Side-chain variants of a minibinder against a putative Actinomycetota hydrolase

The starting design was a 91-residue minibinder that lay with two helices against a patch of helices and loops on its target, a putative hydrolase from Actinomycetota. All structures here were computed, and each statement about binding is a prediction from a modelled interface, not a measurement.

Target sequence: MPAELQLSASAIMLDEAGRLLVVKPTYKSGWTVPGGMAEAGESPWEACRREVFEETGLFLATGKLVCVDTRPSRRGGVLGLRYLFRAGPLSVDEVVAVRVQPGEIEDFSLVTRDDAFSLLRPPVARRVRAGWDAPCCVYLEDGRPVPGVS

Starting design: NNSGGTNEENLPKILKALREIVLPQFLSQLKKLLKELKESPELSEEDKKRLLDTFFEDYVRFTAKFAGVKVNPELIEMAKKEFREIGAAAQ

Folding the sequences together gives this model.
Amino acid sequence: MPAELQLSASAIMLDEAGRLLVVKPTYKSGWTVPGGMAEAGESPWEACRREVFEETGLFLATGKLVCVDTRPSRRGGVLGLRYLFRAGPLSVDEVVAVRVQPGEIEDFSLVTRDDAFSLLRPPVARRVRAGWDAPCCVYLEDGRPVPGVS
Amino acid sequence: NNSGGTNEENLPKILKALREIVLPQFLSQLKKLLKELKESPELSEEDKKRLLDTFFEDYVRFTAKFAGVKVNPELIEMAKKEFREIGAAAQ
């Protein structure tokens, strides 16, 4: 049987000072980067654009794919493919205009690189670190480099 | 949440929410998008048109949430026309 996959896409969006836009979902503890699961018929980029817009009101016309991270299922079920795009920089006007989705997102913040890595859950932090200023897409498994893959 | 009413009744509610709540964000993001499209030679004219259409539809849906209006395909197209006109007038 072919592998069953779940696709999700998220965005690294930096402001002009190099700080990362993070969001705090109402339905999870902690902070994360804007993003979510792809819907049927969506590409990962379409999912990224839609989720970022829904969660922040920012419309991404362009972006750079900086990371693909494969997460094996713990129970032998569905593999997770995590696409990470980088967009921006966000202007001051864009940051001021951010409107989080009522009922879904509690708050947003702009955090420094170091704060981001302590704020984000470890697998997310590893992806964001790898993709922060990557010149091309990095392949990871569970947020970690794979021996023999560059 | 369905607010009820016809498209003729709901369109003005969406436009009111645009003008009163969403307009600064809408105009700022439209200006940014138009600049990015001019600066993206890798995008075909067809792709640029699709991105703009997506942008206006997304803003109609976003704004309808603030207006408490449940949209349908016809209402979305009616509102997109108005959002395009308001955006063009501001440029």
């Amino acid at each position: 049987m072919p592998a069953e996959l779940q696709l999700s896409a998220s965005a690294i969006m930096l402001d002009e000072a190099g700080r990362l836009l993070v969001v705090k979902p109402t339905y999870k503890s902690g902070w994360t980067v804007p993003g979510g699961m792809a819907e049927a018929g969506e590409s990962p980029w379409e999912a990224c654009r839609r989720e970022v817009f829904e969660e922040t009101g920012l419309f991404l016309a362009t972006g750079k794919l900086v990371c693909v991270d494969t997460r094996p299922s713990r129970r032998g079920g569905v593999l997770g493919l995590r696409y990470l795009f980088r967009a921006g920089p966000l202007s001051v006007d864009e940051v001021v205009a951010v409107r989080v989705q009522p009922g879904e997102i509690e708050d947003f913040s702009l955090v420094t690189r170091d704060d981001a890595f302590s704020l984000l859950r470890p697998p997310v932090a590893r992806r964001v670190r790898a993709g922060w200023d990557a010149p091309c897409c990095v392949y990871l498994e569970d947020g970690r480099p794979v021996p023999g893959v560059s | 949440n369905n607010s009820g009413g016809t498209n003729e009744e709901n369109l003005p509610k969406i436009l009111k929410a645009l003008r009163e709540i969403v307009l600064p964000q809408f105009l700022s993001q439209l200006k940014k998008l138009l600049k990015e499209l001019k600066e993206s030679p890798e995008l075909s004219e067809e792709d640029k048109k699709r991105l703009l259409d997506t942008f206006f539809e997304d803003y109609v849906r976003f704004t309808a949430k603030f207006a408490g209006v449940k949209v349908n395909p016809e209402l979305i197209e009616m509102a997109k026309k108005e959002f395009r006109e308001i955006g063009a007038a501001a440029q």

On the binder's first helix, Ile21, Gln25, Gln29, Lys32 and Leu33 faced the target's Gly57 to Phe59 loop and its Glu94, Ala97 and Arg99. On the second, Thr54, Phe55, Asp58, Tyr59, Phe62 and Phe66 ran across target Phe59, Phe53 and Arg99. Each variant was built on and compared with the best design so far, called the reference, which at first was the starting design.

The first variant combined F62A and F66Q. Both binder phenylalanines rested against target Arg99, and Phe62 also touched target Phe53. With these edits, binding would probably be about the same. Ala62 still reached target Phe53, while Gln66 had no lasting contact, suggesting that the rings' packing on Arg99 added little.

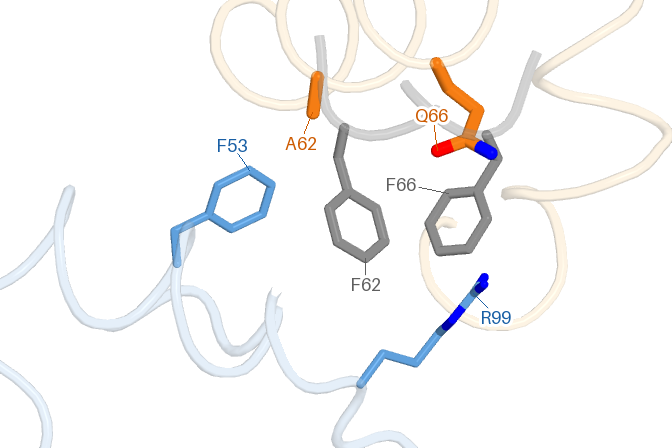
F62A and F66Q, with old side chains in gray, new ones in orange, and target Phe53 and Arg99 in blue. Dashes in these pictures mark polar contacts in a single prediction; the text follows the consensus of the predictions, so the two can differ.

F62A alone removed the ring that met target Phe53 and Arg99. It left the binder about equally potent in the prediction. Ala62 kept only the Phe53 contact and some hydrogen bonds shifted elsewhere, so a large side chain seemed unnecessary here.

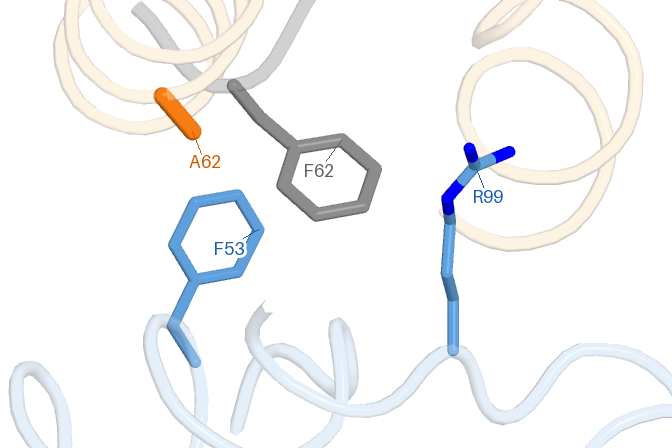
F62A beside target Phe53 and Arg99.

Q29N and L33F came next. Binder Gln29 lay against target Leu58 and hydrogen-bonded to target Glu94 and the Phe59 backbone, while binder Leu33 touched that same phenylalanine. This variant was predicted to bind far worse. It could not be placed reliably on the target, so its contacts were unknown. The shorter asparagine may have fallen short of glutamine's partners, though either edit could have contributed.

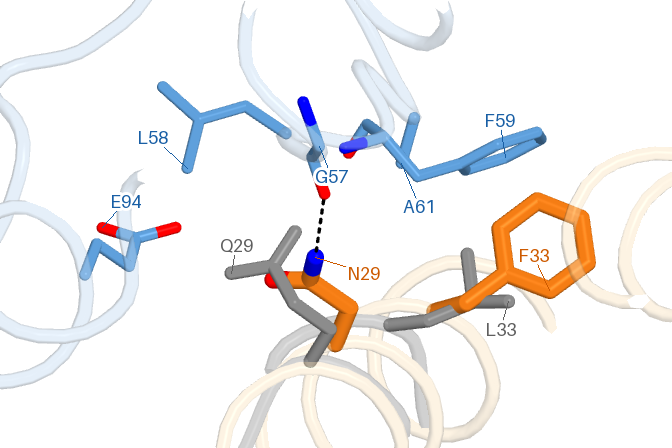
Q29N and L33F with target Leu58, Phe59, Ala61 and Glu94.

F62Y added a hydroxyl to the binder ring lying on target Phe53 and Arg99. This form was expected to grip the target about as tightly as the reference. Tyr62 touched target Phe53 and Gly57 and hydrogen-bonded to the Arg99 backbone. That bond may only have repaid the cost of taking the hydroxyl out of water.

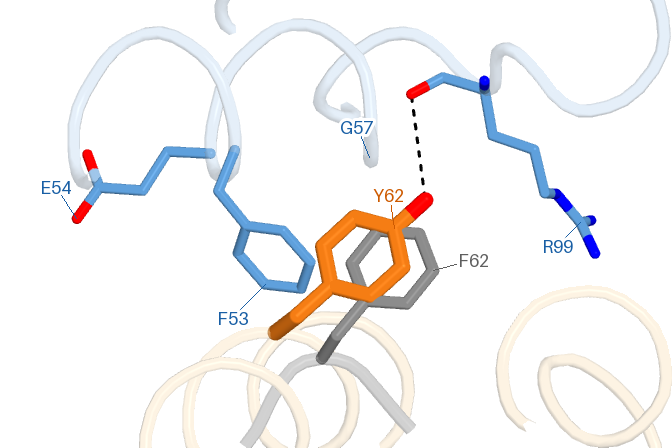
F62Y with target Phe53, Gly57 and Arg99.

Q25M replaced a binder glutamine that hydrogen-bonded to the target's Gly57 backbone and lay against its Gly57, Ala97 and Arg99. Predicted affinity was similar to the reference's. Met25 gave up the bond but kept the packing and extended it to target Val98, plausibly an even trade.

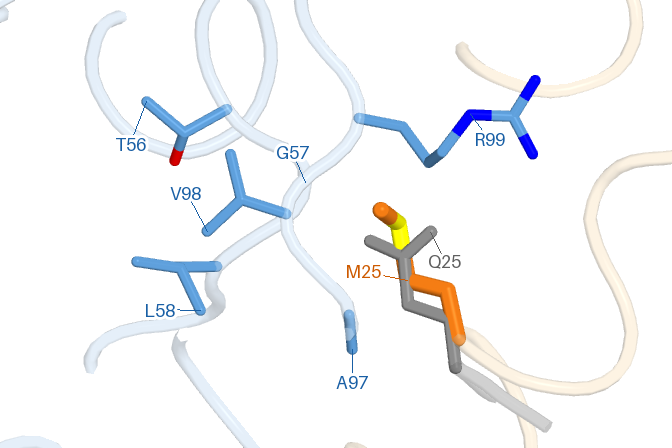
Q25M among target Gly57, Ala97, Val98 and Arg99.

F66Y altered the other binder ring on target Arg99. The model estimated essentially no change in binding. Tyr66 leaned on target Pro102 instead, apparently exchanging one modest contact for another.

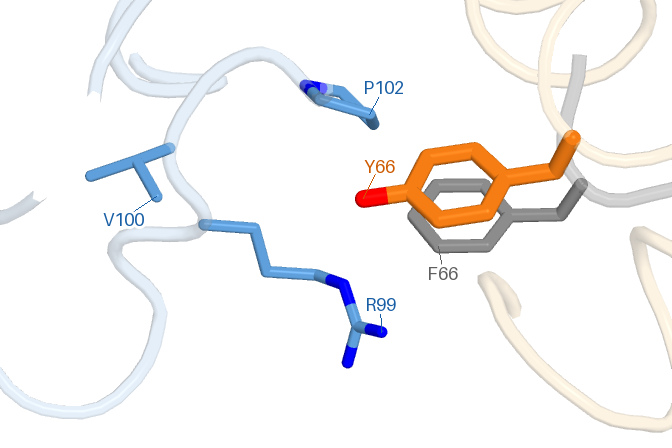
F66Y near target Arg99, Val100 and Pro102.

I21W was paired with Q29K. The backbone of binder Ile21 hydrogen-bonded to target Arg99, and binder Gln29 bridged target Phe59 and Glu94. If both edits were made, binding would probably be severely compromised. No dependable bound arrangement emerged. Lysine cannot both donate and accept hydrogen bonds as an amide does, and tryptophan adds bulk, but their effects could not be separated.

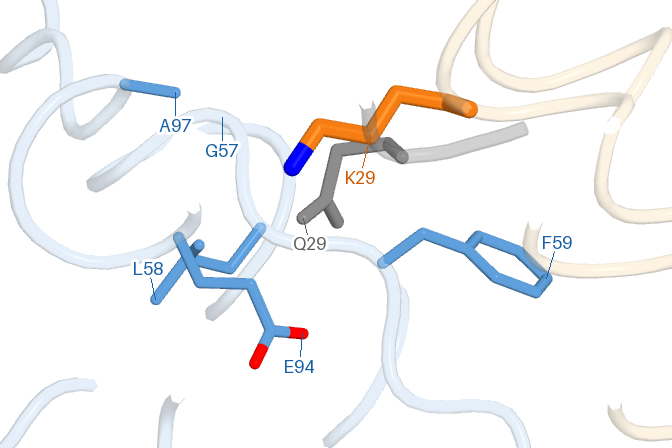
Q29K with target Leu58, Phe59 and Glu94.

D58W replaced an aspartate on the binder's second helix that touched only target Phe53. The edit rendered the binder far more potent in the prediction, and this variant became the reference. Trp58 spread across target Arg49, Arg50, Phe53 and Phe59. A broad indole probably suited this surface because it can pack against both aromatic rings and arginine side chains. Binder Gln25 also moved its hydrogen bonding from the target backbone at Gly57 to Thr56 and Arg99.

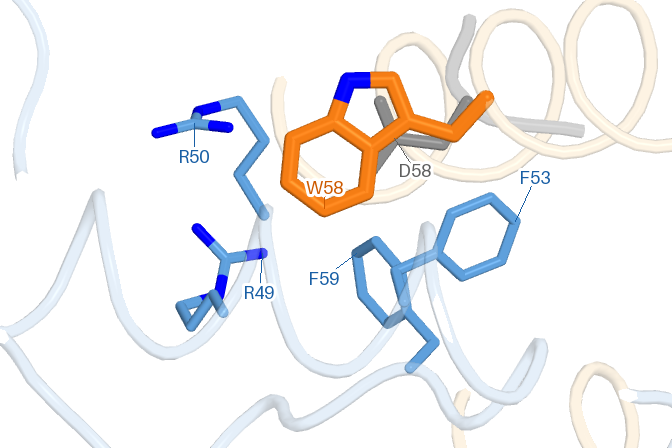
D58W with target Arg49, Arg50, Phe53 and Phe59.

L33F, now without a partner edit, enlarged the binder leucine resting on target Phe59. The variant was predicted to bind worse. Phe33 kept that contact and added target Ala61, so the contacts alone did not explain the loss.

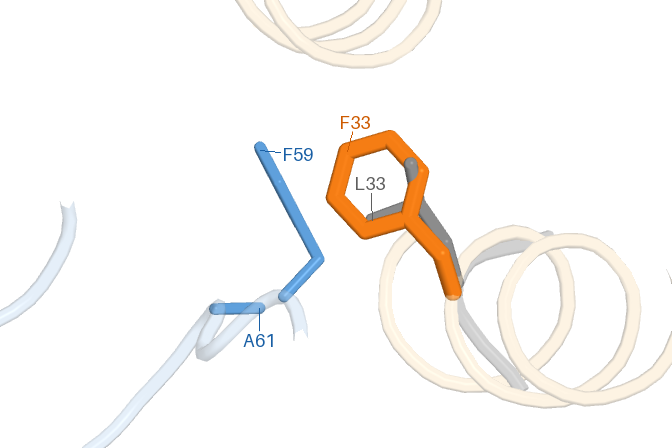
L33F beside target Phe59 and Ala61.

Y59M and F66L removed two binder rings. Tyr59 lay on target Phe53 and hydrogen-bonded to the Gly57 backbone, while Phe66 touched target Arg99 and Pro102. This form was modelled as gripping less tightly. Met59 retained the packing without the bond, and Leu66 made no persistent contact. Since earlier edits at binder position 66 were tolerated, losing the tyrosine was the likelier cause.

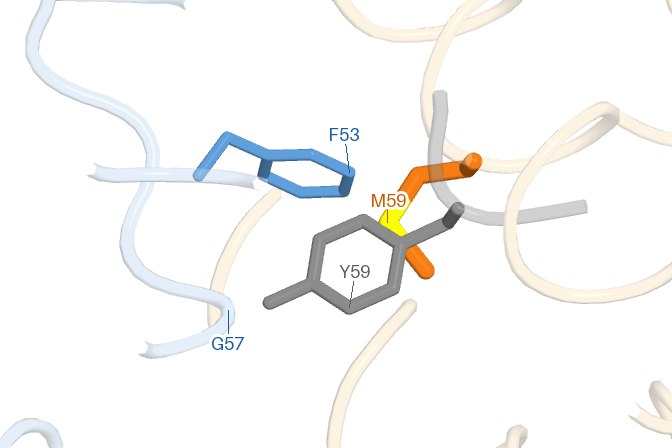
Y59M with target Phe53 and Gly57.

Q29M took away the binder amide that bonded to target Glu94 and the Phe59 backbone. Computed affinity was lower than the reference's. Met29 fitted against target Leu58, Phe59 and Glu94 but made neither bond, suggesting that similar length could not substitute for the polar tip.

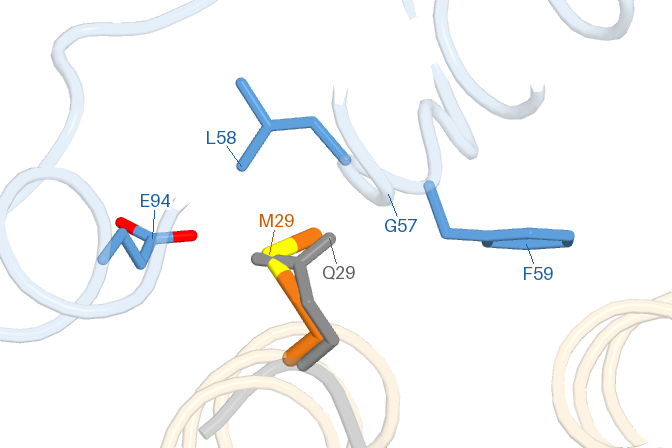
Q29M among target Leu58, Phe59 and Glu94.

Q25L and Y59W changed two binder residues that hydrogen-bonded to the target backbone, Gln25 at Thr56 and Arg99, and Tyr59 at Gly57. The model estimated that the pair greatly diminished binding. Leu25 lay against target Gly57 and Ala97 through Arg99, and Trp59 against target Phe53, but those bonds were gone. Losing both polar anchors probably mattered, although the new shapes may also have fitted poorly.

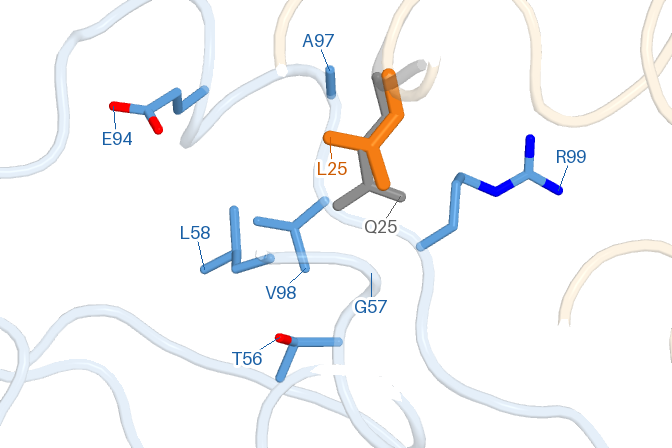
Q25L with target Thr56, Gly57, Ala97, Val98 and Arg99.

S28I changed a serine on the binder's first helix that only grazed target Asp93 and Glu94. With this edit, binding would probably be improved, and it was carried forward alongside D58W. Ile28 settled against both residues, likely because its larger hydrocarbon side chain could cover the nonpolar parts of these acids.

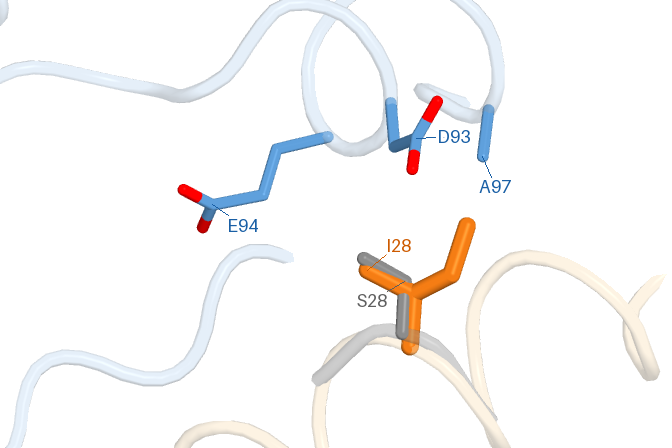
S28I beside target Asp93, Glu94 and Ala97.

S40N came with T54E. Ser40, in a binder loop, had no regular partner on the target, while binder Thr54 touched target Phe59. The pair made the binder more potent in the prediction, and both edits entered the reference. Asn40 just brushed target Thr62, and binder Glu54 formed a salt bridge with target Arg49 in place of the Phe59 contact. The charge pairing was the more plausible source of the gain, but neither edit was tried alone.

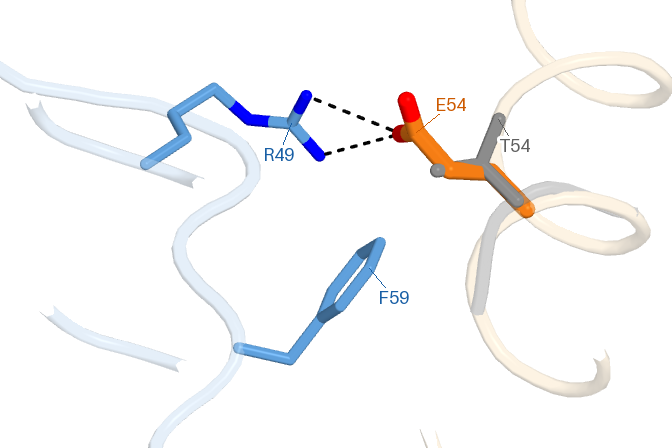
T54E with target Arg49 and Phe59.

Q25V and F55L shortened two binder side chains. Gln25 bonded to the backbone of target Thr56 and Arg99, and Phe55 sat on target Phe59. This variant was expected to bind worse. Val25 touched only target Gly57 and Ala97, while Leu55 stayed on target Phe59. Valine's short reach and missing amide could explain the decline, as could the loss of ring-to-ring packing.

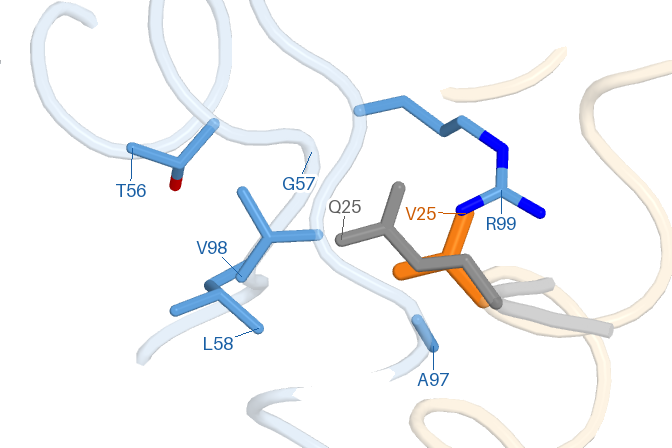
Q25V with target Thr56, Gly57, Ala97 and Arg99.

I28H and W58F revisited binder Ile28, on target Asp93 and Glu94, and binder Trp58, on target Arg49, Arg50, Phe53 and Phe59. This form was predicted to grip far less tightly. His28 lost target Glu94 and Phe58 lost target Arg49. Reduced coverage at both sites was a likely reason, with the share of each unknown.

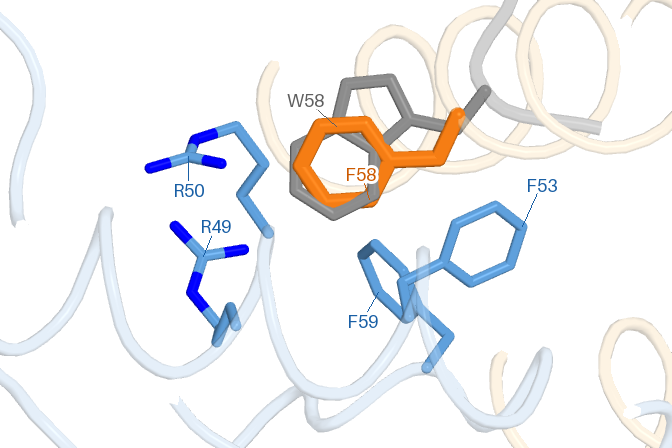
W58F with target Arg49, Arg50, Phe53 and Phe59.

Q25F was combined with L51K. Binder Gln25 sat among target Gly57, Ala97 and Val98 while bonding to nearby backbone, and binder Leu51 touched target Phe59. Predicted affinity was far below the reference's. The model gave no trustworthy placement, so any reason is tentative: a rigid ring may have crowded the target loops, or lysine's charge may have been unwelcome at a hydrophobic contact.

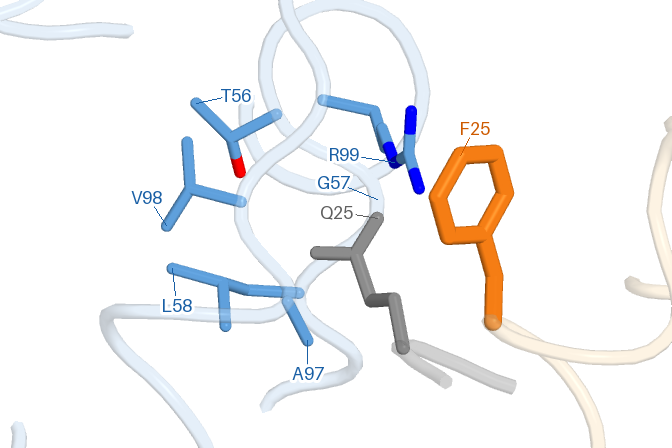
Q25F among target Thr56, Gly57, Ala97, Val98 and Arg99.

Q29H put an imidazole in place of the binder glutamine that touched target Leu58 and bonded to target Phe59 and Glu94. The model estimated a large drop in binding. His29 kept only the Leu58 contact, and binder Gln25 and Leu51 lost contacts too. The shorter, stiffer side chain probably could not reproduce glutamine's bonding geometry.

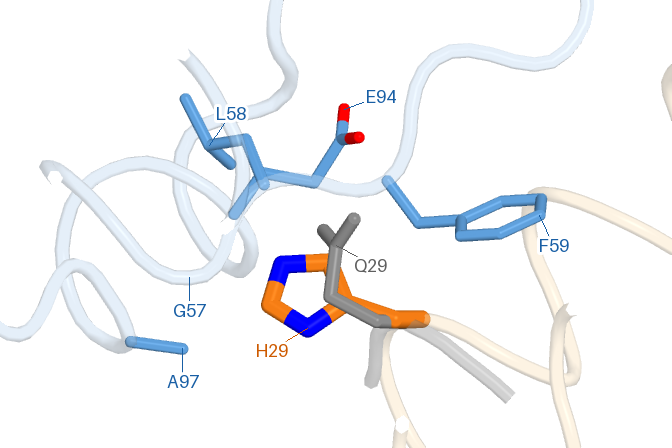
Q29H with target Leu58, Phe59 and Glu94.

The best design overall carried S28I, S40N, T54E and D58W. It was predicted to bind far better than the start, and its interface was modelled with confidence.

Final design: NNSGGTNEENLPKILKALREIVLPQFLIQLKKLLKELKENPELSEEDKKRLLDEFFEWYVRFTAKFAGVKVNPELIEMAKKEFREIGAAAQ

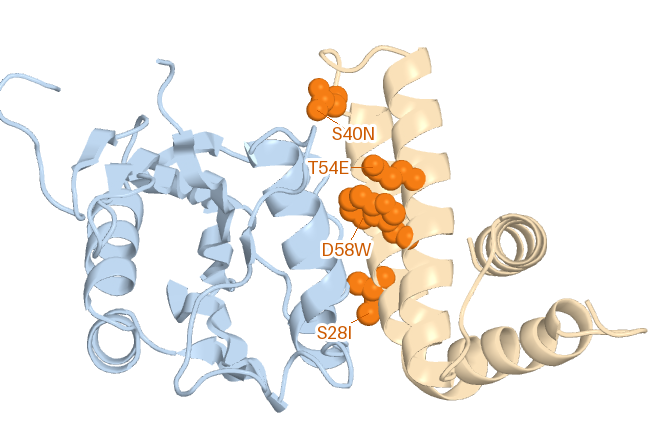
The whole final complex, with the target in pale blue, the binder in pale orange, and side chains that differ from the start as orange spheres.

Against this target, the predictions favor a binder that combines broad packing with hydrogen bonds to the target's backbone. On the binder's second helix, that means tryptophan at 58 to span target Arg49, Arg50, Phe53 and Phe59, probably glutamate at 54 to pair with target Arg49, and probably tyrosine at 59 to reach the target's Gly57 backbone. On the first helix, they favor isoleucine at 28 against target Asp93 and Glu94, and glutamine at 29, since every variant that replaced it fared worse. Glutamine also suits binder position 25, where methionine was tolerated in the starting design.

Around target Phe59, the predictions favor keeping binder Leu33 and, less certainly, Leu51 and Phe55. Binder positions 62 and 66 appear permissive. The edits to avoid are phenylalanine at 33 and methionine or histidine at 29. On the evidence of paired edits only, the predictions also disfavor branched or aromatic residues at 25, histidine at 28 and a smaller ring at 58.